Target, bacterial translation initiation factor IF-1: MPRPPDLVDGVVVEPLPDGMFWVELENGVKVLAHVADRLRTHFPRLLAGDRVRVELAETDRSRGRIKEIRR

Starting antibody Fv, with heavy (HC) and light (LC) chains each numbered sequentially: VH: QVQLVQSGAEVKKPGASVKVSCKASGYTFTRGIMNWVRQATGQGLEWMGWMQPYNGSTGYAQKFQGRVTMTRNTSISTAYMELSSLRSEDTAVYYCARGPDRDYSRWGTGMGVWGQGTTVTVSS VL: QSVLTQPPSVSAAPGQKVTISCSGSSSNIGGQRVYWYQQLPGTAPKLLIYSNNKRPSGIPDRFSGSKSGTSATLGITGLQTGDEADYYCGTWDTSPTADYVFGGGTKLTVL

Predicted starting complex, target first:
């Protein structure tokens, strides 16, 4: 069975104000992402170079929500 | 040396399907995203989609959603693109092209290695 | 209809320089990395420039790239007859889906 279709591997390129981040996805696309609320409580610091998985917005593929932090 | 070698030319009738293969060598097949791009005679390049060999995930160009399937067989380092419900306007040269490596330090390097192309002719 | 607009053709004599433009929008060139490809007659495309202005190994420094706002430019100096080819810009476009898009291509003639 395929993986849940919405999560894409990425790397944080640049932290931005107000809890936003530029994230480069593994296919080369850059998206503007925020950390999911539940993760913000458990992961207060996310830095450039951190590996993440992102859920892209259904109606705006230039934006996403960081759902996992990987090593 | 890194190489992508594609299957030979195909002639198809409208309504049929075609499956083009792309065999990779000279690198670890599962580490590079595979793209498919086509070009009709005298026309520009048209991106069809990508496929991630390590898990089989895909992203298809909106134009081809529902008609294209991209797969792989990792044991023989081969990617496949299948286009169904062929029409005369699908007559083109089809290329595979390796995109970014899974090494995130190389993300953003683009489609750096291309196959030789496979001519698909759709005629009645 | 190409999302990215390039001039259909440019020409110059050997030794001269040319630029090839690529106009897009905020959903592509404005927010995404830009790539350039060279396609010599009868051959597959070859990557010339990635990440806006970087050259792969083996591409001479007379090829250069830049972008500003929603436009990108490929520069070629010291033109040679072997540079006669079609040139394409490419990038991701995130509106409404994340499709890769190419410009319509520019034919370079070296007179």
């Amino acid at each position: 069975m395929p993986r849940p279709p919405d999560l894409v591997d990425g790397v944080v390129v640049e932290p931005l104000p107000d809890g936003m981040f530029w994230v480069e996805l593994e296919n080369g696309v850059k998206v503007l992402a925020h950390v999911a609320d539940r993760l913000r409580t458990h992961f207060p610091r996310l830095l450039a170079g951190d590996r993440v998985r992102v859920e892209l917005a259904e109606t705006d593929r230039s934006r996403g929500r960081i759902k996992e932090i990987r090593r | 040396q890194v190489q992508l070698v594609q299957s030979g030319a195909e002639v198809k009738k409208p309504g049929a399907s075609v499956k083009v293969s792309c065999k990779a060598s000279g690198y670890t097949f599962t580490r590079g995203i595979m793209n498919w791009v086509r070009q009709a005679t005298g026309q520009g390049l048209e991106w069809m989609g990508w496929m991630q060999p390590y898990n089989g995930s895909t992203g298809y160009a909106q134009k081809f959603q529902g008609r294209v399937t991209m797969t792989r067989n990792t044991s023989i380092s081969t990617a496949y693109m299948e286009l169904s419900s062929l029409r005369s306007e699908d007559t083109a040269v089809y290329y595979c092209a390796r995109g970014p490596d899974r090494d995130y330090s190389r993300w953003g390097t683009g489609m750096g290695v291309w196959g030789q192309g496979t001519t698909v002719t759709v005629s009645s | 209809q190409s999302v990215l607009t390039q001039p259909p053709s440019v020409s110059a004599a050997p030794g001269q320089k040319v630029t090839i433009s690529c106009s897009g929008s905020s959903s592509n060139i404005g927010g995404q990395r830009v790539y350039w490809y060279q396609q010599l007659p009868g051959t597959a495309p070859k990557l010339l420039i990635y990440s806006n202005n970087k050259r792969p190994s083996g591409i001479p420094d007379r090829f250069s790239g830049s972008k500003s706002g929603t436009s990108a430019t490929l520069g070629i100096t010291g033109l040679q007859t072997g540079d006669e080819a079609d040139y394409y810009c490419g990038t991701w476009d995130t509106s409404p889906t994340a499709d890769y898009v190419f410009g319509g291509g520019t034919k370079l003639t070296v007179l």

All structures and outcomes here come from computational prediction, not measurement.

## Variant 1

LC W92 lies against target N27 and V29 and hydrogen-bonds to the N27 backbone. Is W to L at LC position 92 good or bad for binding?

Bad, by prediction, so the starting design remains the template. No reliable pose emerges. Leucine probably lacks what the indole ring supplies: a broad face and a hydrogen-bond donor.

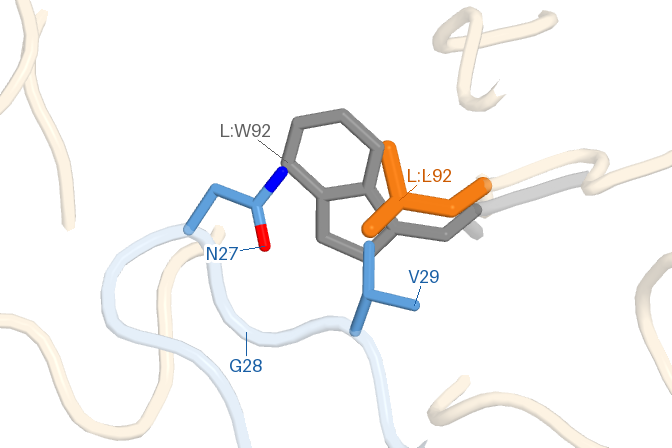
W to L at LC position 92, with the old side chain gray, the new one orange, and target N27, G28 and V29 blue. Each close-up shows one of several predicted models, with close polar atoms joined by dashes; some don't hold up in repeat predictions, and the text doesn't count them.

## Variant 2

HC D101 has no stable target contact, and LC G31 only grazes target K30. Would D to R at HC position 101 plus G to T at LC position 31 weaken binding or strengthen it?

Strengthen it, the prediction says, and this becomes the template. LC T31 reaches target W22, while HC R101 finds no steady partner. The added packing may explain the gain, but neither mutation can take sole credit.

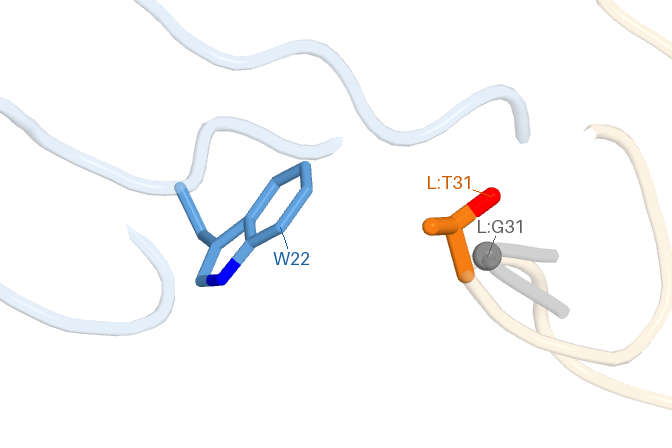
G to T at LC position 31, with target W22.

## Variant 3

LC Q32 rests against target K30 and hydrogen-bonds to its backbone. Does Q to V at LC position 32 make a better binder?

No, it is predicted to be far poorer, with no dependable pose. Short, nonpolar valine cannot replace glutamine's side-chain hydrogen bond, a likely cause.

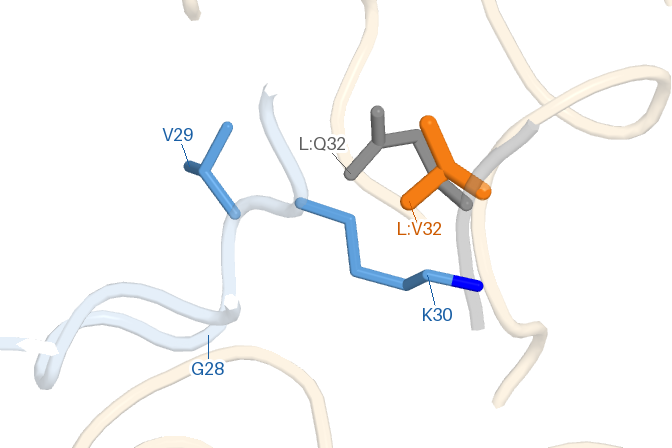
Q to V at LC position 32, overlaid on the template's pose, with target G28, V29 and K30.

## Variant 4

LC W92 spans target N27 to V29, and LC A98 also touches V29. Should we expect W to T at LC position 92 plus A to F at LC position 98 to leave binding intact or change it?

Expect a large change for the worse. The binder cannot be placed confidently. Losing the indole is a plausible cause, though phenylalanine's bulk may contribute.

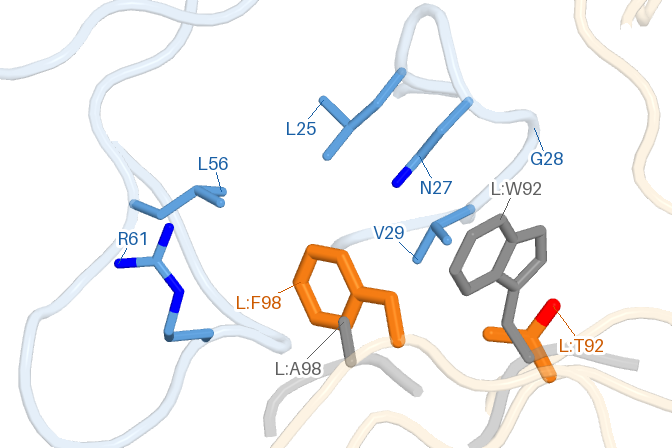
W to T at LC position 92 and A to F at LC position 98, with target residues including N27, V29 and L56.

## Variant 5

LC R33 forms a salt bridge with target E24. Is R to S at LC position 33 good or bad for binding?

Neither, as computed, so the template stays. Serine only brushes target E24 and K30, but HC W107 gains a hydrogen bond to the E24 backbone, perhaps offsetting the lost bridge.

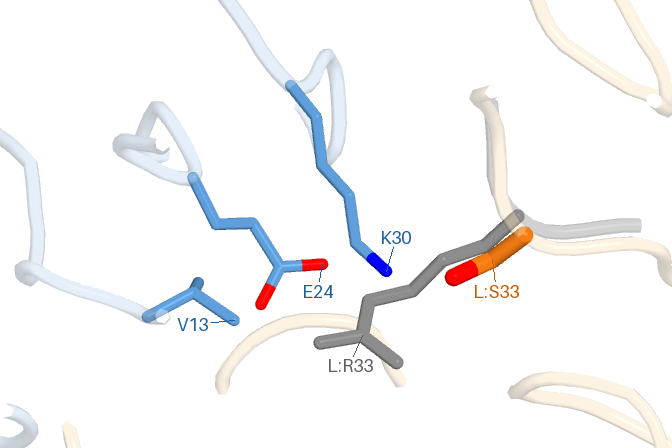
R to S at LC position 33, with target V13, E24 and K30.

## Variant 6

HC Q52 hydrogen-bonds to target E26. Would Q to K at HC position 52 give weaker or stronger binding?

Probably neither: predicted binding is roughly equal, and glutamine stays. Lysine forms a salt bridge with target E26, while HC Y104 loses target V11. The charge pair may barely repay the cost of shedding water.

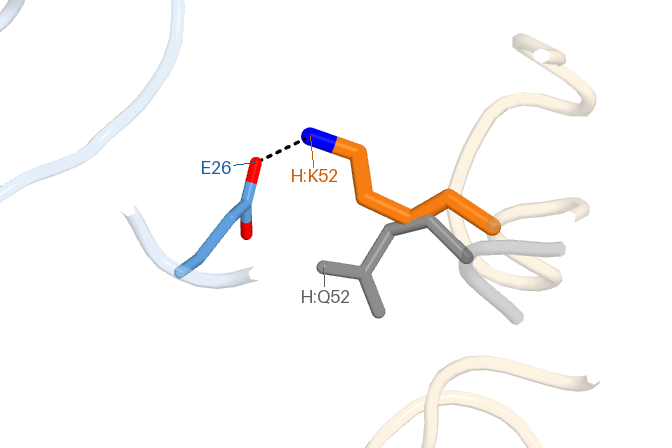
Q to K at HC position 52, with target E26.

## Variant 7

HC Y104 sits against target V11 and R51. Does Y to E at HC position 104 improve on the template?

No, they are predicted to be on par, and tyrosine stays. Glutamate makes no lasting contact, and LC W92 loses target G28. The tyrosine's packing appears dispensable.

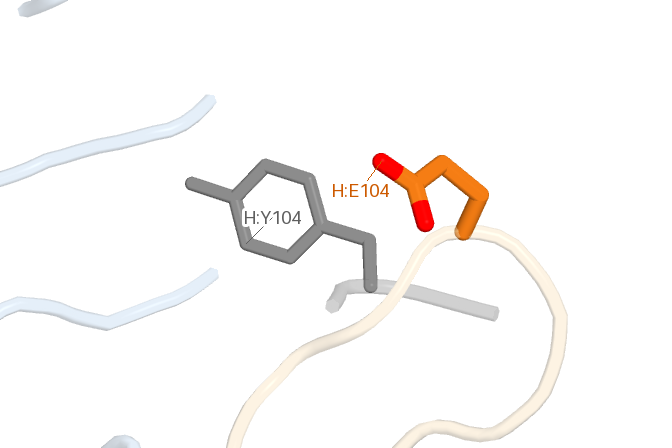
Y to E at HC position 104, with the template overlaid on the new pose.

## Variant 8

HC S57 has no steady partner on the target. Should we expect S to V at HC position 57 to leave binding intact or change it?

Expect a change for the better, making this the template. Valine meets target D6 and the pose shifts: HC W50 reaches target L56, and HC Q52 and N55 hydrogen-bond to the target L7 backbone. These gains apparently outweigh the packing lost by HC Y104, LC T31 and LC W92 on target V11, W22 and G28, respectively.

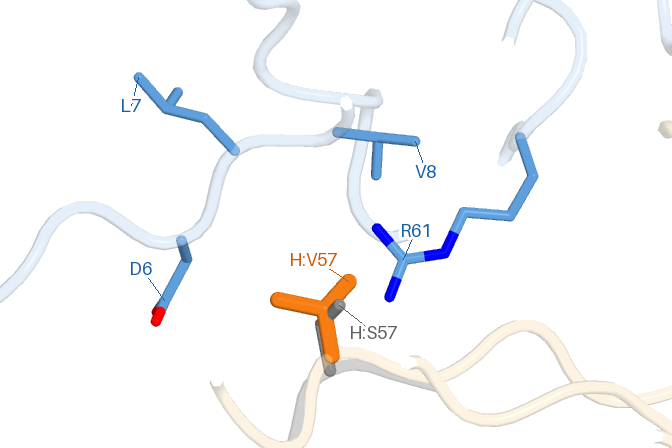
S to V at HC position 57, with the previous binder overlaid on the new pose beside target D6, L7, V8 and R61.

## Variant 9

LC W92 still covers target N27 and V29 and bonds to the N27 backbone. Is W to V at LC position 92 good or bad for binding?

Very bad, by prediction, with no trustworthy pose. Like leucine and threonine, valine seems too small to stand in for tryptophan.

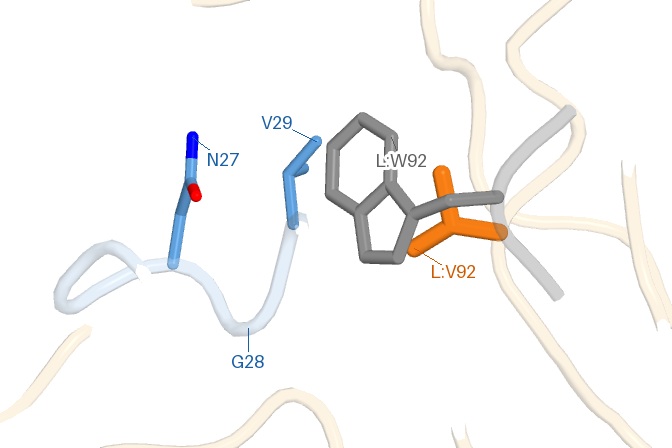
W to V at LC position 92, with target N27, G28 and V29.

## Variant 10

HC I33 presses against target E26 and N27, while LC P96 skims target D60 and S62. Would I to D at HC position 33 plus P to G at LC position 96 weaken binding or strengthen it?

Weaken it, according to the prediction. LC G96 keeps the same light contacts, but HC D33 puts a negative charge beside target E26, suggesting repulsion. Hydrogen bonds from HC Q52 to target L7 and HC T58 to target R61 also disappear.

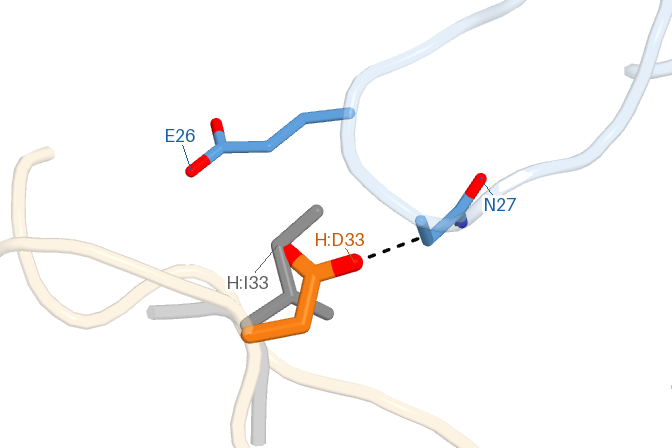
I to D at HC position 33, with target E26 and N27.

## Variant 11

HC R102 has no stable contact, and LC T94 touches target S62. Does R to H at HC position 102 plus T to Q at LC position 94 make a better binder?

No, modelled binding is similar, so neither is kept. HC H102 remains unengaged, while LC Q94 adds packing against target W22 and a hydrogen bond to the target S62 backbone. The contacts do not explain the lack of gain.

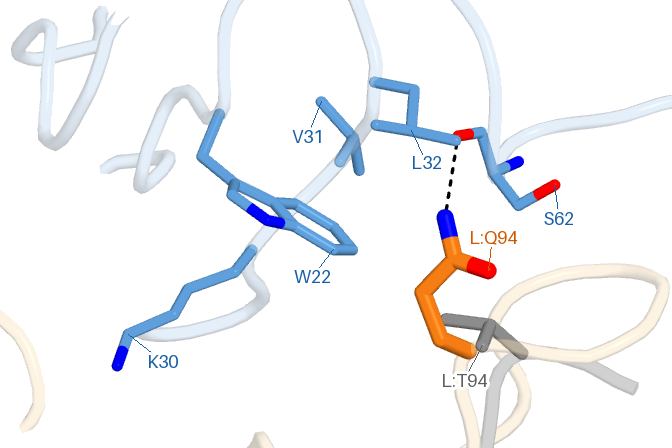
T to Q at LC position 94, with target residues including W22 and S62.

## Variant 12

LC T31 now only grazes target K30. Should we expect T to V at LC position 31 to leave binding intact or change it?

Expect it to remain intact, with no change of template. The similarly sized valine grazes K30 too, and HC Y104 regains target V11. Threonine's hydroxyl seems unimportant here.

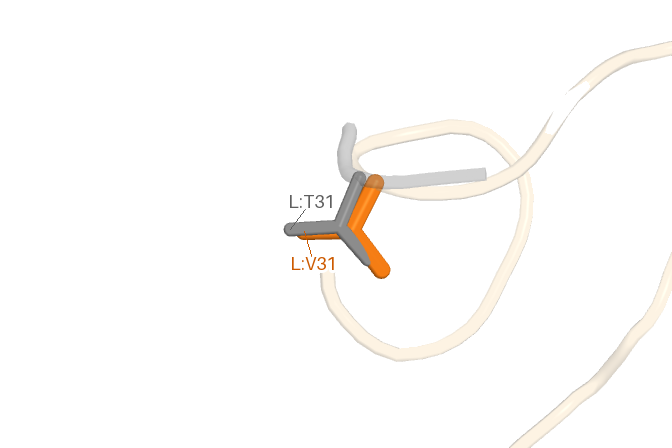
T to V at LC position 31.

## Variant 13

HC W50 lies against target V8 and L56, while HC P100 has no steady contact. Is W to H at HC position 50 plus P to D at HC position 100 good or bad for binding?

Very bad, as computed, and the pose becomes uncertain. The smaller, more polar histidine may cover the hydrophobic patch poorly, or losing proline may loosen the loop. The effects cannot be separated.

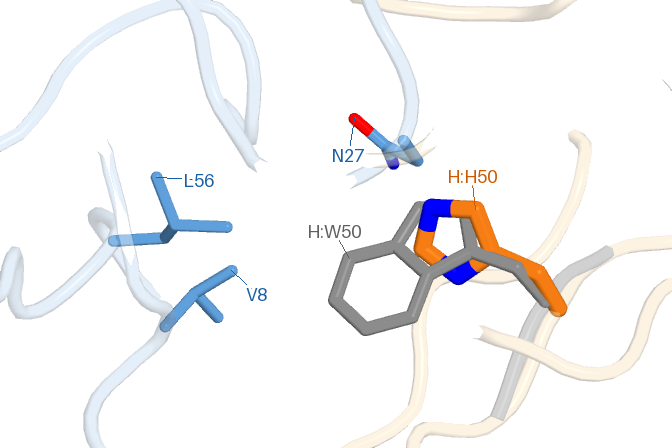
W to H at HC position 50, overlaid on the template's pose, with target V8, N27 and L56.

## Variant 14

HC G99 makes no lasting target contact. Would G to N at HC position 99 give weaker or stronger binding?

Stronger, by prediction, and this becomes the template. Asparagine settles against target N27. HC W107 gains a hydrogen bond to the target E24 backbone, and the LC T31 backbone gains one to target K30. Filling space beside N27 may steady the wider interface.

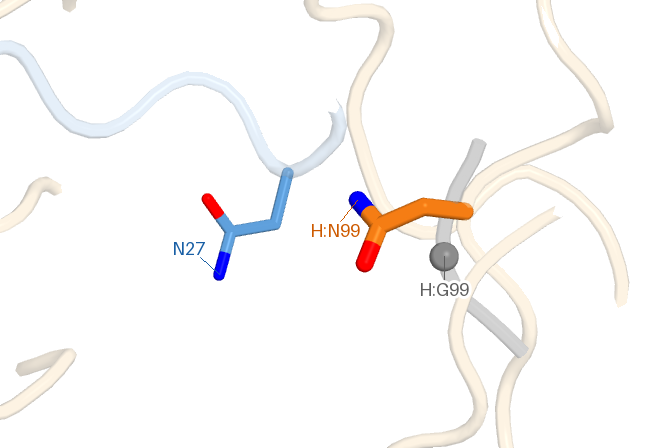
G to N at HC position 99, with target N27.

## Variant 15

HC W50 covers target V8 and L56, and LC A98 touches target R61 and S62. Does W to E at HC position 50 plus A to W at LC position 98 make a better binder?

No, it is predicted to be poorer. In a shifted pose, HC E50 hydrogen-bonds to target N27, LC W98 meets target L25, V29, L56 and R61, and LC T31 regains target W22. However, HC G32 loses its hydrogen bond to target E26, and HC Q52 and N55 lose theirs to target L7. Together with the missing HC W50 packing, these losses probably outweigh the gains.

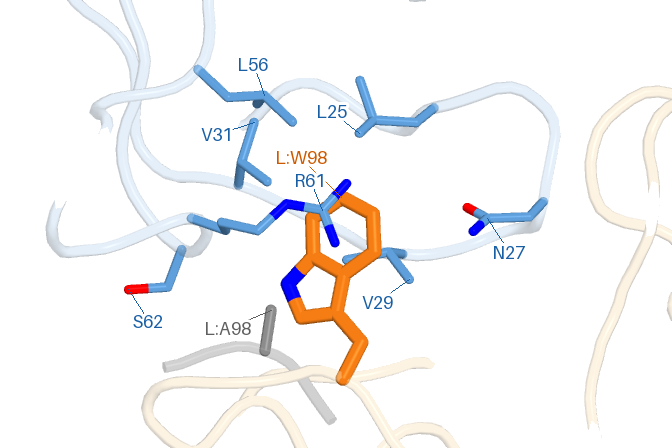
A to W at LC position 98, with target residues including L25, V29, L56 and R61.

## Variant 16

LC P96 only brushes target D60. Should we expect P to G at LC position 96 alone to leave binding intact or change it?

Expect it to remain intact, so proline stays. Glycine skims target D60 and S62, and LC T97 loses its packing against D60. Although the template has changed since variant 10, this points to HC D33 as the likely problem there.

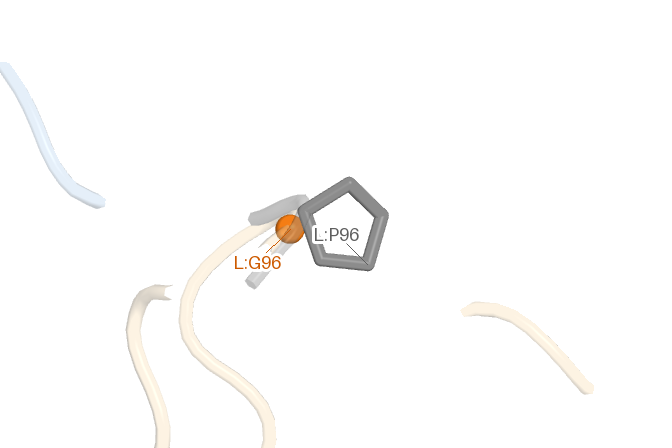
P to G at LC position 96.

## Variant 17

LC T97 rests against target D60. Is T to S at LC position 97 good or bad for binding?

Neither, as modelled, and the template stands. Serine trades that packing for a hydrogen bond to the target R61 backbone, apparently an even exchange.

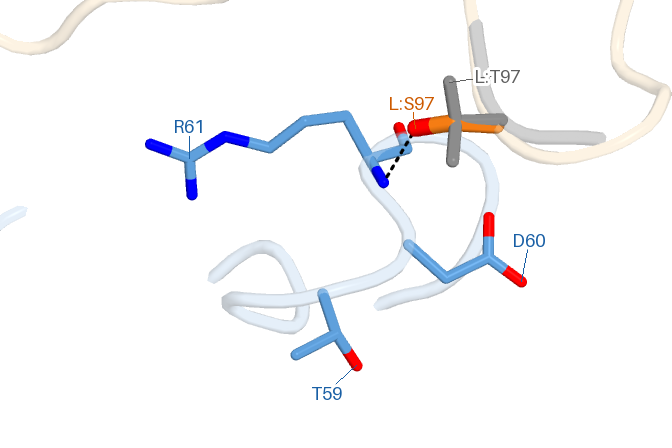
T to S at LC position 97, with target T59, D60 and R61.

## What the target wants

The best design overall is variant 14: VH: QVQLVQSGAEVKKPGASVKVSCKASGYTFTRGIMNWVRQATGQGLEWMGWMQPYNGVTGYAQKFQGRVTMTRNTSISTAYMELSSLRSEDTAVYYCARNPRRDYSRWGTGMGVWGQGTTVTVSS VL: QSVLTQPPSVSAAPGQKVTISCSGSSSNIGTQRVYWYQQLPGTAPKLLIYSNNKRPSGIPDRFSGSKSGTSATLGITGLQTGDEADYYCGTWDTSPTADYVFGGGTKLTVL

It carries S to V at HC position 57, G to N at HC position 99, D to R at HC position 101 and G to T at LC position 31. It is predicted to bind far better than the start, with moderate confidence in the interface.

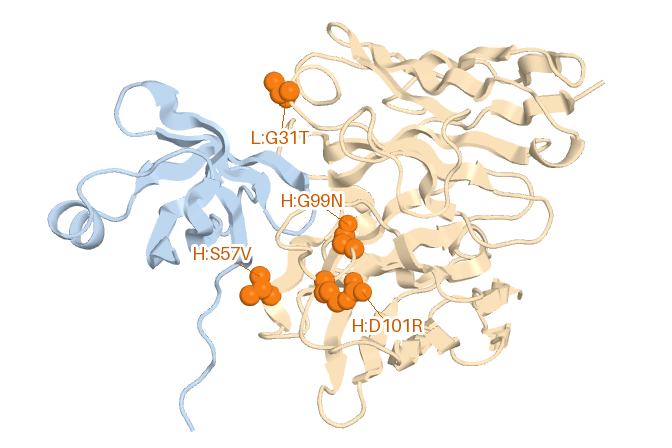
The final complex, with the target pale blue, the binder pale orange and side chains that differ from the start as orange spheres.

The predictions favor a binder that grips target E24 to K30 through packing and hydrogen bonds to the backbone. That calls for tryptophan at LC 92, glutamine at LC 32 and probably a nonpolar residue such as isoleucine at HC 33. HC W107 also contacts this stretch and target D9 to V11, though no variant tests it.

They also favor asparagine at HC 99 against target N27, valine at HC 57 against target D6, and probably a large aromatic at HC 50 over target V8 and L56. HC 52, 102 and 104 and LC 33, 94, 96 and 97 tolerate the substitutions tried, and LC 31 accepts threonine or valine.

The predictions argue against shrinking LC W92, removing the amide of LC Q32, placing negative charge beside target E26, or trading backbone hydrogen bonds for extra bulk.